# A nanobody against the transcriptional regulator ImmR

The starting design is a 113-residue nanobody that sits against a mostly helical patch of ImmR, a helix-turn-helix transcriptional regulator from Bacillota. Nothing here has been assayed: the structures and the effects on binding are all computed.

Target sequence: MNILGKRIKQLREENHLNQIELAKTLNISNTTLSQYETGQRVPSDDVKIKICKIFNVTLDYLLGVSETRNYETETIAAHHDGEEFTNEELEEIEAFKEFVKSRRNK

Starting nanobody: QVQLQESGGGLVQPGGSLRLSCAASGTIDSMNAMGWYRQAPGKERELVASIINDEFTPYAESVEGRFTISRDNVKNTLYLQMNSLKPEDTAMYYCRDFRRNSWGQGTQVTVSS

Backbone model:
């Protein structure tokens, strides 16, 4: 359930930062960051945007809507082994992502 | 893979200034998060300043207002301007690329009369 917190922790560890270092970068307390990572507290939109900028990822990735990070724009279907999506299928995938996003905050 | 080389350390009197440089070479797709660390003899290595996406430049409290981190993206060089140096700033200073977990060899800063 706590995909946002798990992804914050994953991104932090991939960048070889401990909690004190990332908290300092975000200008928050170490306790607050720990609560974000465990899901005990949800970061504000401003903090979410800052995290995306720090780790160069999309908000969709951070919130668990996408498995694809922003800076490496490769789809699951980018391989040539017969797993390509048609343009119509890509349009449907995008529409589904917008539907999921509209439900998440409500 | 990235290689980091620090320079600019030396001996300086209290109140003096130094500017450290960290030249990056090798395969660079993006160096969006870098930092300066220091390690005094017998102490743990500590983060002094970092620069992230050229937008966020947090500093350790002990150096706030005295040190300035900056980067030249054309030369792929990270800088640390150190002003109003104190004896407690004496340490080996290291440059780090966070994403690749790459470290330089270090440059010694000694603040002594």
């Amino acid at each position: 359930m706590n995909i946002l917190g798990k992804r914050i922790k994953q991104l932090r560890e991939e960048n070889h930062l401990n909690q004190i270092e990332l908290a300092k970068t975000l200008n928050i307390s170490n306790t607050t960051l720990s609560q974000y990572e465990t899901g005990q507290r949800v970061p504000s939109d401003d903090v979410k945007i800052k995290i995306c900028k720090i780790f160069n990822v999309t908000l969709d990735y951070l919130l668990g809507v996408s498995e694809t990070r922003n800076y490496e724009t490769e789809t699951i279907a980018a391989h040539h082994d017969g797993e390509e999506f048609t343009n119509e299928e890509l349009e449907e995938i995008e529409a589904f992502k917008e539907f999921v996003k509209s439900r998440r905050n409500k | 893979q990235v290689q980091l080389q620090e320079s600019g350390g030396g001996l300086v009197q209290p109140g003096g200034s130094l500017r450290l440089s960290c030249a990056a070479s090798g395969t660079i797709d993006s160096m969006n998060a870098m930092g300066w660390y220091r390690q005094a003899p017998g102490k743990e290595r500590e983060l002094v300043a970092s620069i992230i996406n050229d937008e966020f430049t947090p500093y350790a409290e002990s150096v706030e207002g005295r040190f300035t981190i900056s980067r030249d993206n054309v030369k792929n060089t990270l800088y640390l301007q150190m002003n109003s140096l104190k004896p407690e700033d004496t340490a080996m200073y290291y440059c780090r690329d966070f994403r690749r977990n790459s470290w330089g060899q270090g440059t010694q800063v000694t603040v002594s009369s």

Numbering runs sequentially along each chain, not by an antibody scheme. The binder's CDR2 covers one side of the site: I52 lies against target T25 and I54, F56 against target K50, K53 and I54, and P58 against target T25. Binder N53 hydrogen-bonds to the backbone of target K53, whose side chain forms a salt bridge with binder E55.

Framework residues Y37 and L47 meet target E21. In CDR3, R96 and N101 engage target H16, which lies in a loop, while F98 rests on the neighbouring target L17.

## CDR1 and the tip of CDR3

The first round makes A33M in CDR1, where the alanine has no lasting contact with ImmR. Predicted affinity after the substitution is greatly improved, and this becomes the running best. The methionine reaches target N15, I54 and F55, and binder N53 gains a hydrogen bond to the backbone of target I54. A long, flexible, nonpolar side chain probably fills a partly hydrophobic space that alanine leaves empty.

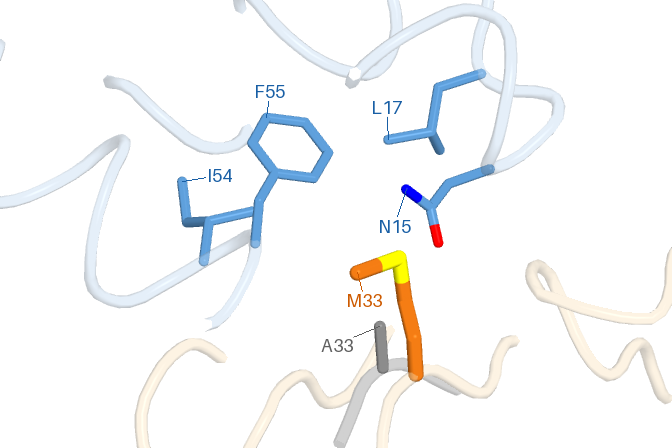
A33M, with the old side chain in gray, the new one in orange, and target N15, L17, I54 and F55 in blue. These views use one predicted model apiece and draw its polar contacts as dashes; the text goes by what most predictions agree on, which may be fewer bonds.

Next is R100S in CDR3, replacing an arginine that only grazes target H16. With serine in place, the target is predicted to be engaged about as well as by the running best, which stands. The serine makes no lasting contact, and binder F56 loses touch with target K50. The arginine seems to contribute little.

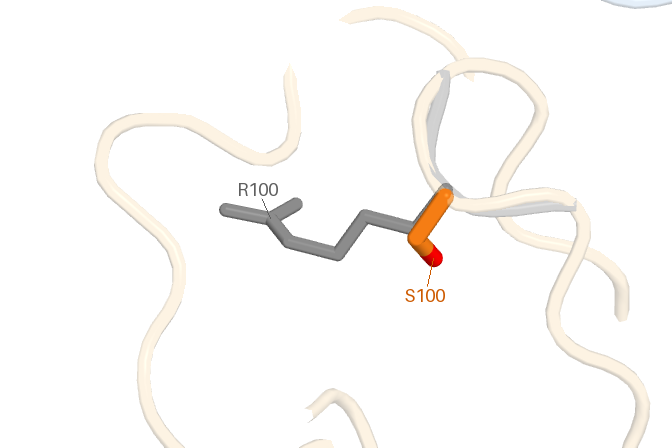
R100S, with the old binder laid onto the new pose and no target residue near enough to draw.

M33N replaces the methionine lying against target N15, I54 and F55. In silico, affinity declines sharply relative to the running best, so M33 stays. The variant cannot be placed reliably on the target, leaving no contacts to read. Asparagine is shorter and polar, and presumably a poor partner for isoleucine and phenylalanine.

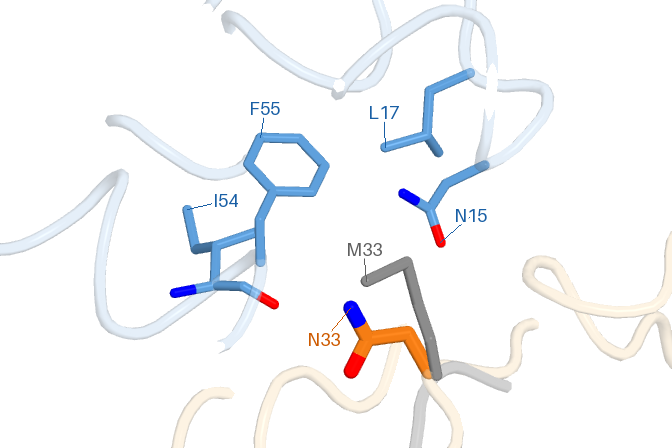
M33N laid onto the earlier design's pose, with target N15, L17, I54 and F55.

M31F changes a CDR1 residue with no persistent target contact. In this model, it appears to leave the binder no better or worse at binding, and it is not kept. The phenylalanine finds no partner either, so this position probably lies outside the interface.

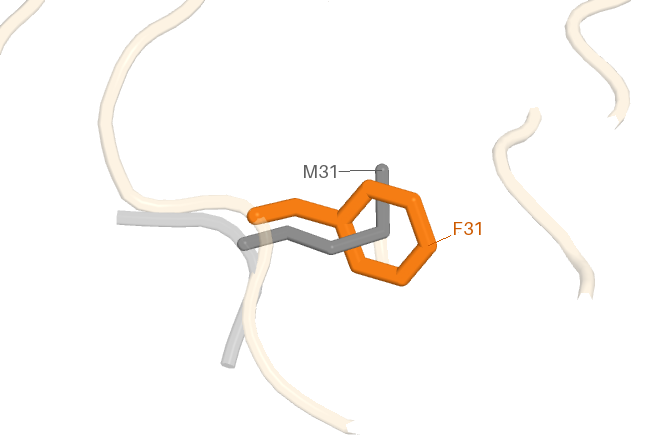
M31F, with no target residue near enough to draw.

## CDR3 along the target loop

F98R and N101D come together. Binder F98 rests on target L17 and hydrogen-bonds through its backbone to target H16, which binder N101 also touches. Predicted affinity after the pair is greatly reduced, and both are dropped.

Locally the contacts look attractive: R98 keeps those of the phenylalanine, and adds a hydrogen bond to the target H16 backbone and a salt bridge with target E21. D101 still touches the histidine. But binder R96 loses its own bond to that backbone. The new arginine may compete with R96, or the aspartate may draw it away; this round cannot separate the two.

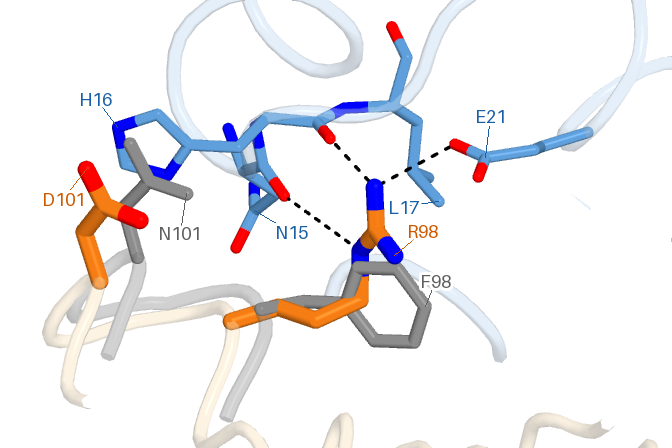
F98R and N101D, with target N15, H16, L17 and E21.

F98M alone replaces the same ring on target L17. With methionine in place, the modelled target is engaged about as well as by the running best, so F98 remains. Both the L17 contact and the backbone bond to target H16 survive, suggesting that neither needs an aromatic ring.

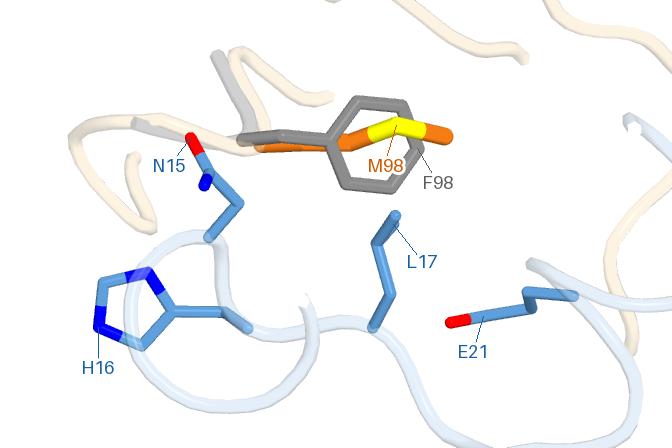
F98M, with target N15, H16, L17 and E21.

## CDR2 against the helices

S50G and F56Q are paired in CDR2. The serine has no lasting contact, while the phenylalanine spans target T25, K50, K53 and I54. In silico, affinity falls far below that of the running best, and the pair is discarded. No dependable binding arrangement emerges. Losing a broad ring against the isoleucine and the lysines' hydrocarbon stems is a plausible cause, though glycine could also loosen the binder's strand.

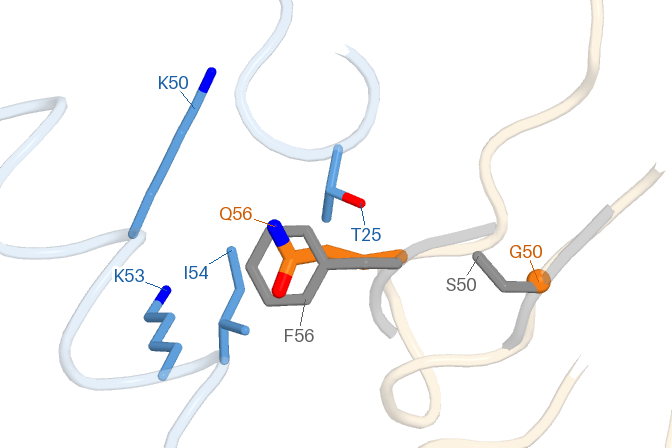
S50G and F56Q laid onto the earlier design's pose, with target T25, K50, K53 and I54.

Y59D replaces a tyrosine that just brushes target K24. In this model, it appears to leave the binder much worse at binding, so Y59 stays. The aspartate makes no lasting contact, and the losses spread: binder M33 parts from target I54, binder E55 from target K53, and binder F56 from target T25. The tyrosine may therefore support the shape of CDR2, something its slight target contact would not reveal.

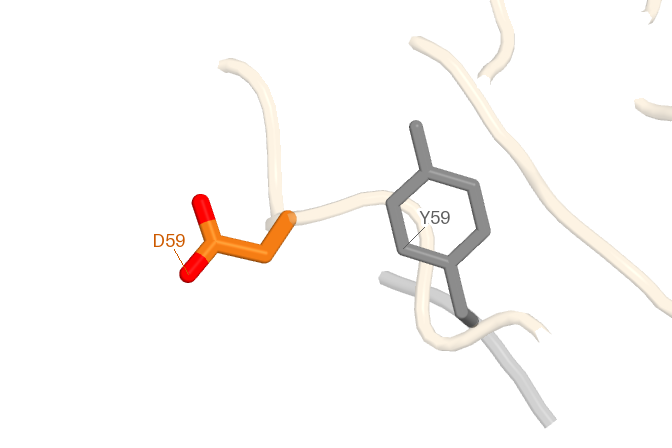
Y59D, with the old binder laid onto the new pose and no target residue near enough to draw.

S50H comes with I52R, changing the uninvolved serine and the isoleucine that lies on target T25 and I54. Computed affinity after these substitutions is greatly reduced, and neither is kept. The model finds no trustworthy placement for the variant. A charged arginine may suit that largely nonpolar contact poorly, or histidine may crowd the interface, or both.

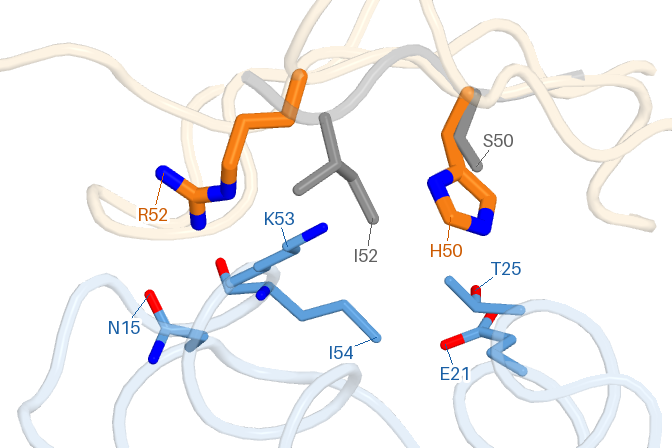
S50H and I52R laid onto the earlier design's pose, with target N15, E21, T25, K53 and I54.

## Around target H16 and K53

F98N puts a small amide in place of the ring on target L17. With it, the target is predicted to be engaged better than by the running best, and the substitution is carried forward. N98 keeps the backbone bond to target H16 but gives up target L17, and binder M33 loses target I54. The contacts do not explain the gain, though they suggest that position 98 can do without touching the leucine.

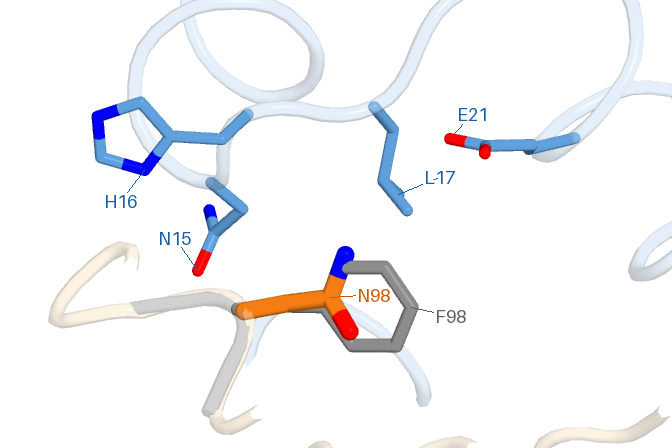
F98N, with target N15, H16, L17 and E21.

R99Y replaces an arginine that skims target E14, N15, H16 and N56. In silico, affinity declines relative to the running best, and R99 is retained. The tyrosine bonds to target H16 through its backbone, but its ring finds no steady partner. A flexible positive side chain may simply suit the neighbourhood of target E14 better.

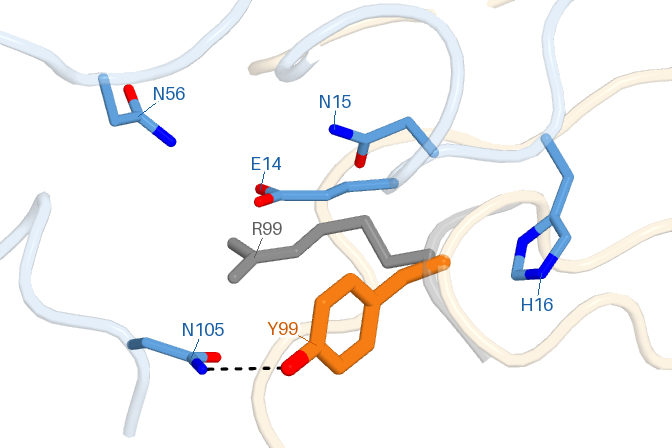
R99Y, with target E14, N15, H16, N56 and N105.

E55Q neutralizes the CDR2 glutamate that pairs with target K53. In this model, it appears to leave the binder no better or worse at binding, and E55 stays. The glutamine only brushes the lysine. The salt bridge seems to be worth little, as is common where water competes for both charges.

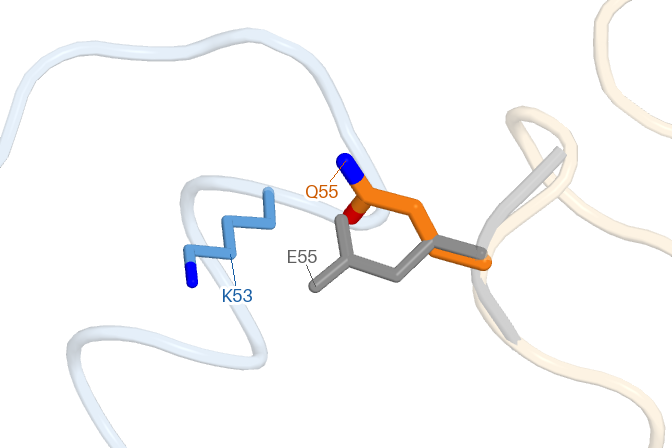
E55Q, with target K53.

## The target helix from E21 to T25 and the adjoining loop

P58T and N98Y are made together. The proline lies against target K24 and T25, and the asparagine holds target H16 through its backbone. Predicted affinity after the pair is improved, and both enter the running best.

T58 keeps the proline's partners, while Y98 retains the backbone bond and restores contact with target L17. Binder R96 gains a salt bridge with target E21 as binder Y37 and L47 stop pressing against that glutamate, and binder M33 loses a contact with target L17. The rearrangement around E21 may account for the gain, but neither substitution can be credited alone.

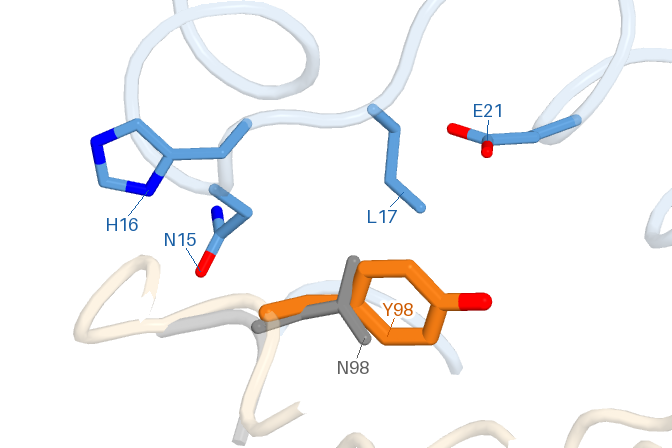
N98Y, with target N15, H16, L17 and E21.

T58P and Y98W replace the threonine on target K24 and T25 and the tyrosine at target H16 and L17. With both in place, the modelled target is engaged far less well than by the running best, and they are dropped. P58 touches only target T25, which binder I52 also regains, and W98 keeps the tyrosine's contacts. These small shifts hardly explain the loss; the bulkier indole, the removal of threonine or both could be responsible.

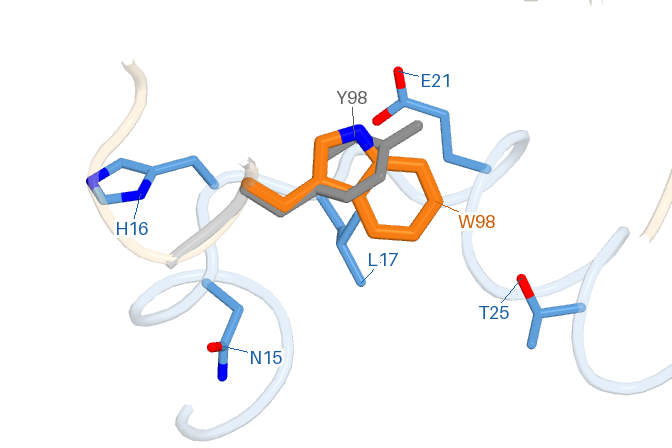
Y98W, with target N15, H16, L17, E21 and T25.

M33V and T58W alter the methionine on target N15 and F55 and the threonine on target K24 and T25. In silico, affinity declines steeply, and the running best is unchanged. The variant has no reliable bound position. Valine may be too short, which would fit alanine and asparagine at this position, but tryptophan could equally be too large beside the helix.

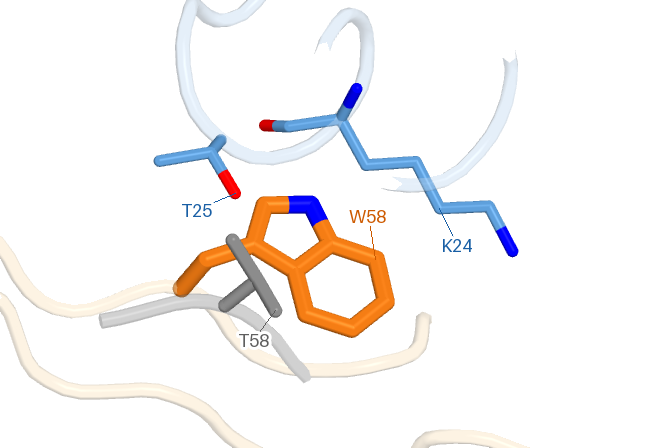
T58W, with target K24 and T25.

S50Y enlarges a serine that now lightly touches target T25. In this model, it appears to leave the binder much worse at binding, and it is not kept. The tyrosine lies against target E21 and hydrogen-bonds to its backbone and to target T25. Meanwhile binder T58 loses that threonine and binder R96 loses its salt bridge. The ring probably wedges into the interface, making its own contacts at the expense of better ones.

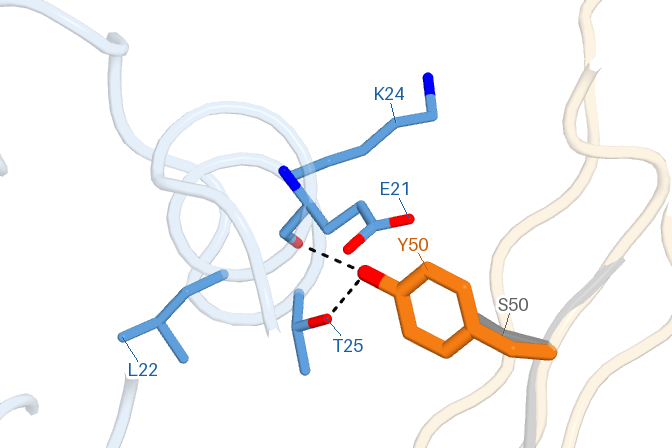
S50Y, with the old binder laid onto the new pose, beside target E21, L22, K24 and T25.

## The interface as a whole

The best design overall carries A33M, P58T and F98Y relative to the start. It is predicted to bind far better than the starting nanobody, and its interface is modelled with confidence.

Final nanobody: QVQLQESGGGLVQPGGSLRLSCAASGTIDSMNMMGWYRQAPGKERELVASIINDEFTTYAESVEGRFTISRDNVKNTLYLQMNSLKPEDTAMYYCRDYRRNSWGQGTQVTVSS

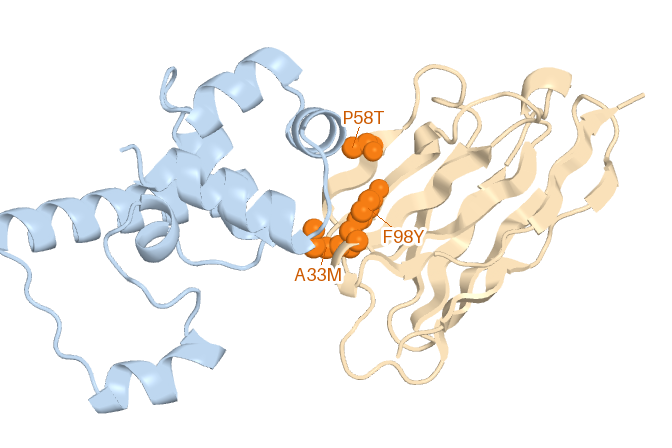
The final complex, with ImmR in pale blue, the nanobody in pale orange, and side chains that differ from the start as orange spheres.

The predictions favor a long, nonpolar side chain at binder position 33, reaching target N15 and F55; methionine there gives the clearest gain. They also favor keeping CDR2's hydrophobic I52 and F56 over target I54, although each is changed only as part of a pair. Binder N53 bonds to the target backbone alongside them, and Y59, whose backbone finally bonds to target K24, appears to support this surface.

In CDR3, the favored arrangement has R96 linking the target H16 backbone to target E21, while positions 98 and 99 hold the histidine through their own backbones. Position 98 accepts several uncharged side chains, with tyrosine doing best in company with threonine at 58. Arginine is preferred to tyrosine at 99. Binder positions 31, 55 and 100 are indifferent to the substitutions tried.

The predictions argue against a short or polar residue at 33, bulk at 50 and aspartate at 59. They also disfavor changes that disturb R96, even when those changes bring new hydrogen bonds or a salt bridge of their own.